Tuning a nanobody against a beta flower protein

The target is a 4-fold beta flower protein from the Burkholderia cepacia complex, possibly just one domain of it. The binding site centers on a loop and the strands beside it, and the binder is a nanobody (VHH).

Target sequence: MLALYQKNGAVYAWLDETSGRILDLRGKNLAFVDGDSVYGWNGRHIGWWQDGHIRDQNGAVAMFTDAASNLGVVAPVKAVRPVQPIKSIAPIRPVKSVKPIRPVRQLSWAAKMPF

Starting nanobody: QVQLVESGGGLVQAGGSLRLSCAVSGRTSNIAAVGWFRQAPGKEREFVATIYFLINLPLYADSVKGRFTISRDTAKNMVFLQMNSLKIEDTALYYCAVLGPSGEYNYPKAGFYDYWGQGTQVTVSS

Numbering runs sequentially along each chain, without an antibody scheme. Structures and outcomes here are computed rather than measured, with each binding change reflecting how a structure prediction model rates the variant's interface.

At the start, the target's E17, T18 and S19 loop meets the binder's A32 in CDR1, Y52 and L54 in CDR2, and Y105 in CDR3. The binder's I55 and L57 rest against the target's W49, while its E104 forms a salt bridge with the target's K87. Each round applies one or more swaps to the reference, the best design so far. Swaps always name binder residues.

Q: What does I55L do in CDR2?

A: Predicted binding is essentially unchanged, so the reference stays. Like isoleucine, leucine nestles against the target's L15, E17, V33 and W49 and makes a backbone hydrogen bond to W49, although the binder's Y105 stops leaning on E17. This mostly hydrophobic patch seems to accept either branching pattern.

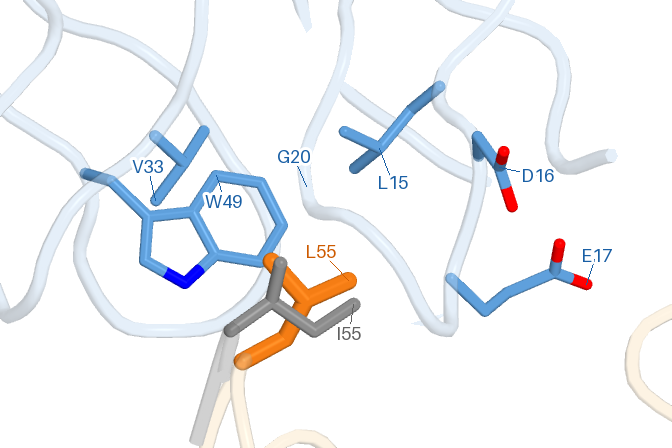
I55L near the target's L15, E17, V33 and W49, with the old side chain gray, the new one orange and target residues blue. Dashes in these pictures mark polar contacts in a single prediction; the text goes by what most predictions agree on, which may be fewer bonds.

Q: How about Y52F, which removes a hydroxyl in CDR2?

A: It is predicted to improve binding and becomes the reference. The ring still sits against the target's E17 and T18, but CDR3 changes its contacts. The binder's Y105 gains hydrogen bonds to E17's side chain and backbone, and the backbone of its G103 bonds to the target's K87, while E104 loses its salt bridge. The benefit may therefore be indirect, with a plain ring letting CDR3 settle more closely.

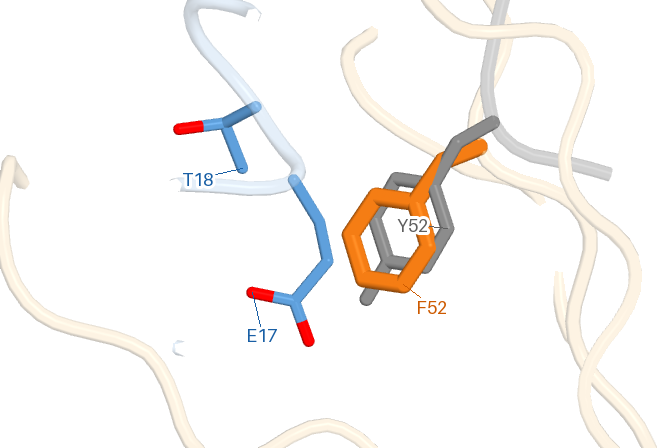
Y52F beside the target's E17 and T18.

Q: What happens with F52D together with Y105F in CDR3?

A: The pair scores far below the reference, and the model cannot place it reliably. Aspartate would put a negative charge where a ring met the target's acidic E17. Phenylalanine at 105 lacks the hydroxyl available for the reference's hydrogen bonds around the target's D16 and E17. Either change could be responsible.

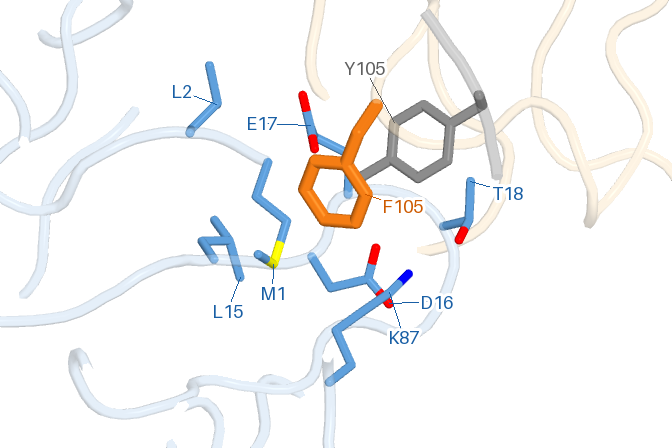
Y105F laid onto the reference pose, near the target's D16, E17 and T18.

Q: How does F52Y fare alongside L99Y in CDR3?

A: It underperforms in silico. Y99 leans on the target's T18, which leucine only grazed, and Y52 trades its T18 contact for a hydrogen bond to E17. Meanwhile, the binder's Y105 loses its bonds to D16 and the E17 backbone, and G103 releases the target's K87. Undoing Y52F could explain the drop, leaving L99Y's own effect uncertain.

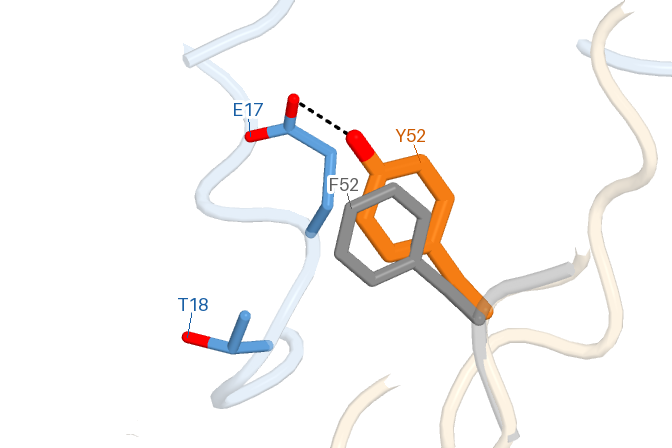
F52Y next to the target's E17 and T18.

Q: What about F52P by itself?

A: This swap is predicted to impair binding severely, and no dependable pose emerges. Proline cannot cover the target's E17 and T18 as phenylalanine does, and its constrained backbone may also distort the base of CDR2.

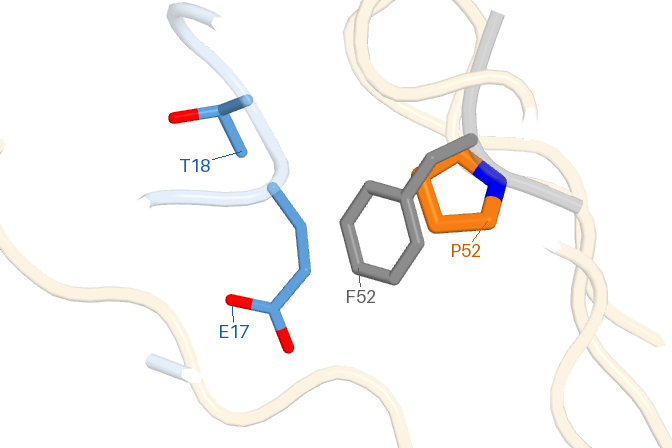
F52P laid onto the reference pose at the target's E17 and T18.

Q: Where does combining F52Y with L57S in CDR2 lead?

A: The variant falls far below the reference in silico, with its placement unresolved. Restoring Y52 makes this the starting design plus L57S, and the start does have a defined pose, which points to the serine. Leucine lies against the target's W49 and A67, a nonpolar surface that a small polar side chain probably leaves uncovered.

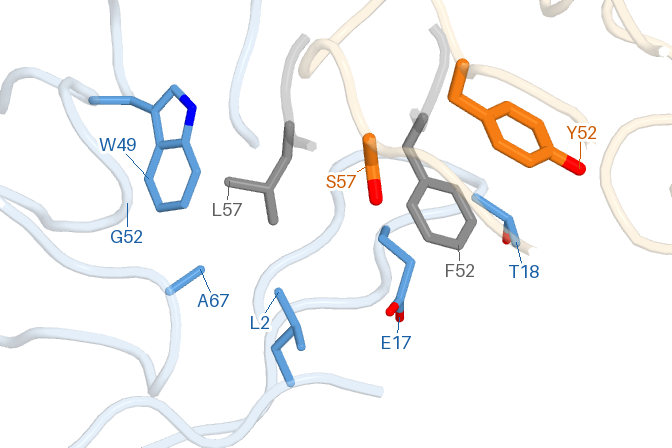
L57S and F52Y, with the target's E17, T18, W49 and A67.

Q: What does F52H, a different kind of ring, do?

A: Histidine is predicted to diminish binding sharply, and the complex has no trustworthy pose. Aromatic character alone apparently is not enough against the target's E17 and T18. The smaller, more polar ring may be a poor match for their carbon atoms.

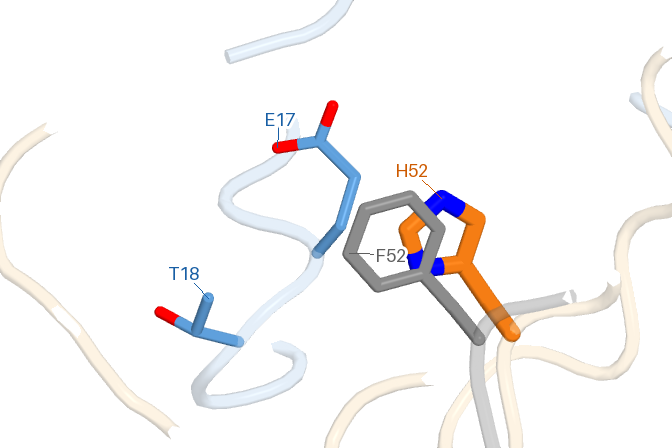
F52H by the target's E17 and T18.

Q: How do the CDR2 neighbors L57S and P58K work together?

A: They heavily underperform in silico, again without a reliable placement. The leucine that covered the target's W49 and A67 is gone, as is a rigid proline that brushed A67. The result fits the earlier L57S variant, but lysine's share cannot be separated out.

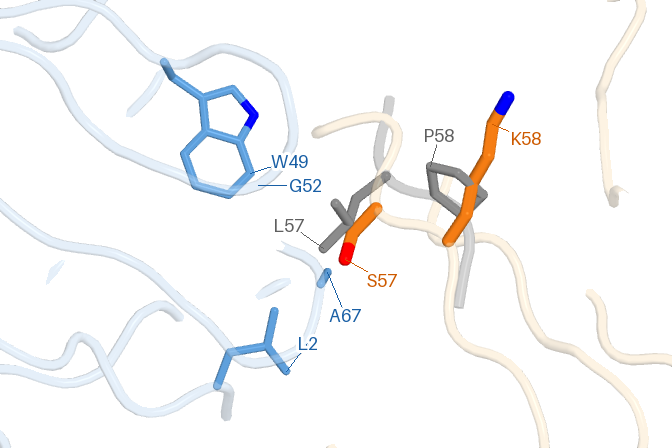
L57S and P58K near the target's W49 and A67.

Q: What comes of L57M paired with Y107K in CDR3?

A: The combination is predicted to impair binding. Methionine reaches the target's L2 instead of W49 and A67, and lysine makes no lasting contact where tyrosine skimmed E17. The binder's L54 gains a backbone bond to the target's G35, but G103 loses its bond to K87, and Y105 its bonds to D16 and the E17 backbone. Either swap might loosen that network.

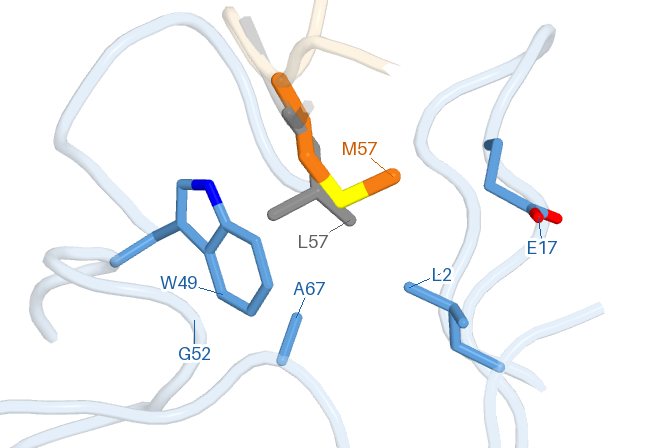
L57M among the target's L2, W49 and A67.

Q: What is the effect of L54Y with L59M, both in CDR2?

A: This variant scores far below the reference. Y54 keeps leucine's contact with the target's S19, reaches R93 and forms a backbone bond with G35, while M59 gives up light contacts with L2, E17 and A67. The binder's E104 regains its K87 salt bridge but comes near the like-charged D16. The same G103 and Y105 bonds vanish, perhaps outweighing the new contacts.

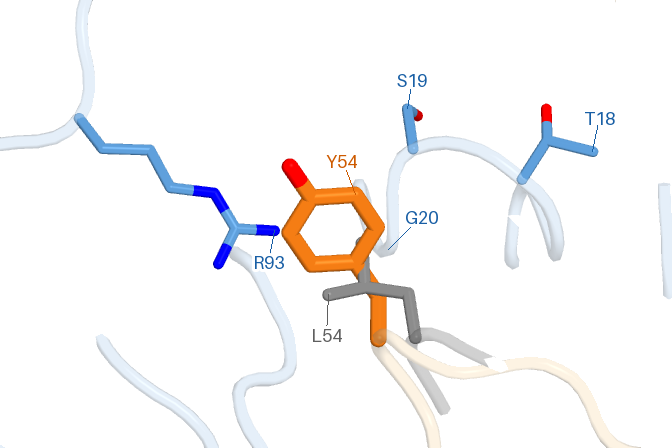
L54Y alongside the target's S19 and R93.

Q: How about F52L plus L59I?

A: Binding is predicted to diminish, and the pose shifts. L52 touches the target's E17 but no longer T18, and I59 retains only a faint contact with A67. The binder's A32 also leaves T18, while G103 and Y105 lose their bonds to the target's K87 and D16, respectively. Leucine may be too small to replace the ring, though L59I could contribute.

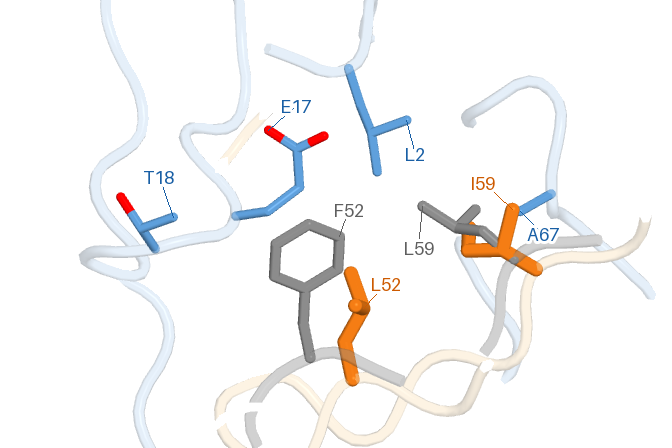
F52L and L59I, with the target's L2, E17, T18 and A67.

Q: What happens when F52W joins L54D?

A: The design underperforms by a wide margin in silico, and the model settles on no convincing pose. Tryptophan may crowd the target's E17 and T18, and aspartate replaces leucine's S19 contact with a negative charge near an already acidic stretch. Neither explanation is tested separately.

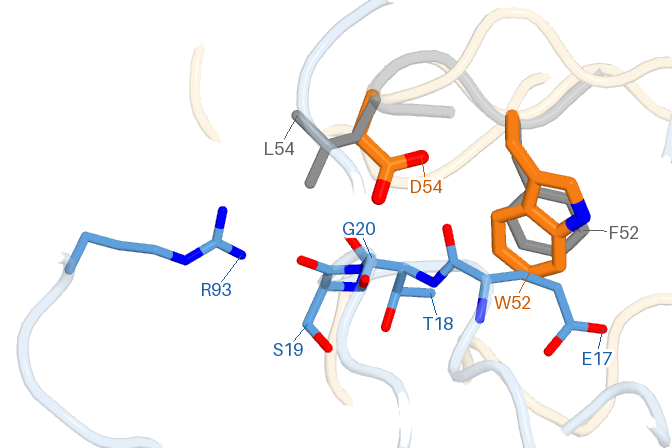
L54D and F52W laid onto the reference pose, by the target's E17, T18 and S19.

Q: And L54T alone?

A: It scores about level with the reference, which stays in place. Threonine preserves the contact with the target's S19 and adds a hydrogen bond to the T18 backbone. Position 54 apparently does not need a large hydrophobic side chain, and the extra bond brings no clear gain.

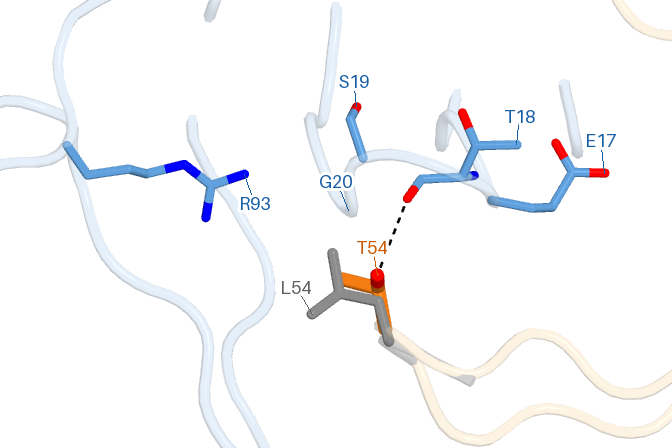
L54T next to the target's T18 and S19.

Q: What does L54K do together with G103E in CDR3?

A: The pair is predicted to boost binding, and both swaps carry forward into the new reference. Lysine rests on the target's S19 much as leucine did. Glutamate keeps glycine's backbone bond to K87 and adds salt bridges to the target's R21 and K87, despite lying near the negative D16. Those bridges are a plausible source of the gain, but neither swap is tested alone.

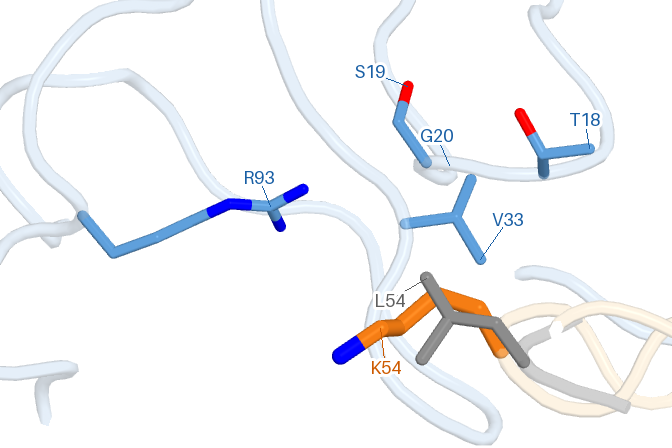
L54K near the target's S19 and R93.

Q: How does Y107K fare without a partner swap?

A: It is predicted to impair binding greatly. Lysine now lies against the target's T18, whereas tyrosine lightly touched E17. The binder's Y105 loses its contact and hydrogen bond with D16, along with its bond to the E17 backbone. Y105 also loses those bonds in the earlier Y107K variant, suggesting that Y107 helps hold it in position.

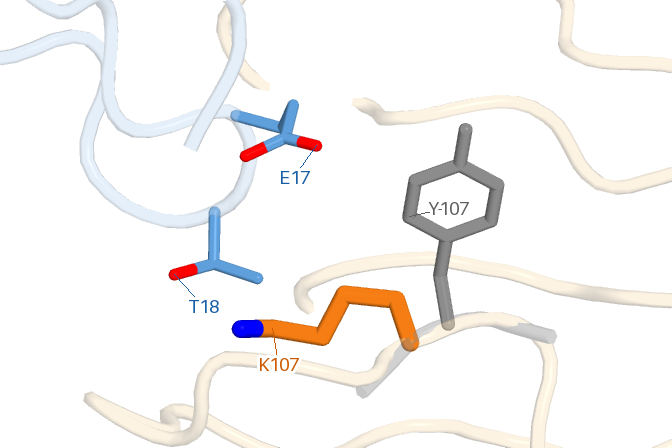
Y107K beside the target's E17 and T18.

The best design overall carries Y52F, L54K and G103E. It scores far above the start, with a confidently predicted interface.

Final nanobody: QVQLVESGGGLVQAGGSLRLSCAVSGRTSNIAAVGWFRQAPGKEREFVATIFFKINLPLYADSVKGRFTISRDTAKNMVFLQMNSLKIEDTALYYCAVLGPSEEYNYPKAGFYDYWGQGTQVTVSS

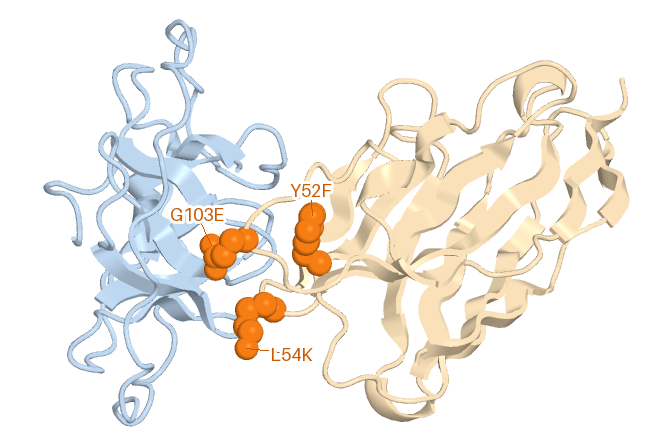
The final complex, with the target pale blue, the binder pale orange and side chains that differ from the start as orange spheres.

For this target, the predictions favor a hydrophobic CDR2 working with a hydrogen-bonding, charged CDR3. Binder position 52 does best as phenylalanine against the target's E17 and T18, with A32 also meeting T18. Position 55 takes isoleucine or leucine at the patch formed by the target's L15, V33 and W49, and position 57 favors leucine over W49 and A67. Position 54 is more permissive, with leucine, threonine and lysine all appearing in designs that hold up.

In CDR3, the predictions favor tyrosine at 105, bonded to the target's D16 and E17, and tyrosine at 107 as its likely support. Glutamate at 103 complements the target's R21 and K87, though its benefit is seen only alongside K54.

The clearest things to avoid are proline or histidine at 52, serine at 57 and lysine at 107. Be wary, too, of new contacts that cost Y105 its hydrogen bonds, since that trade repeatedly accompanies weaker predicted binding.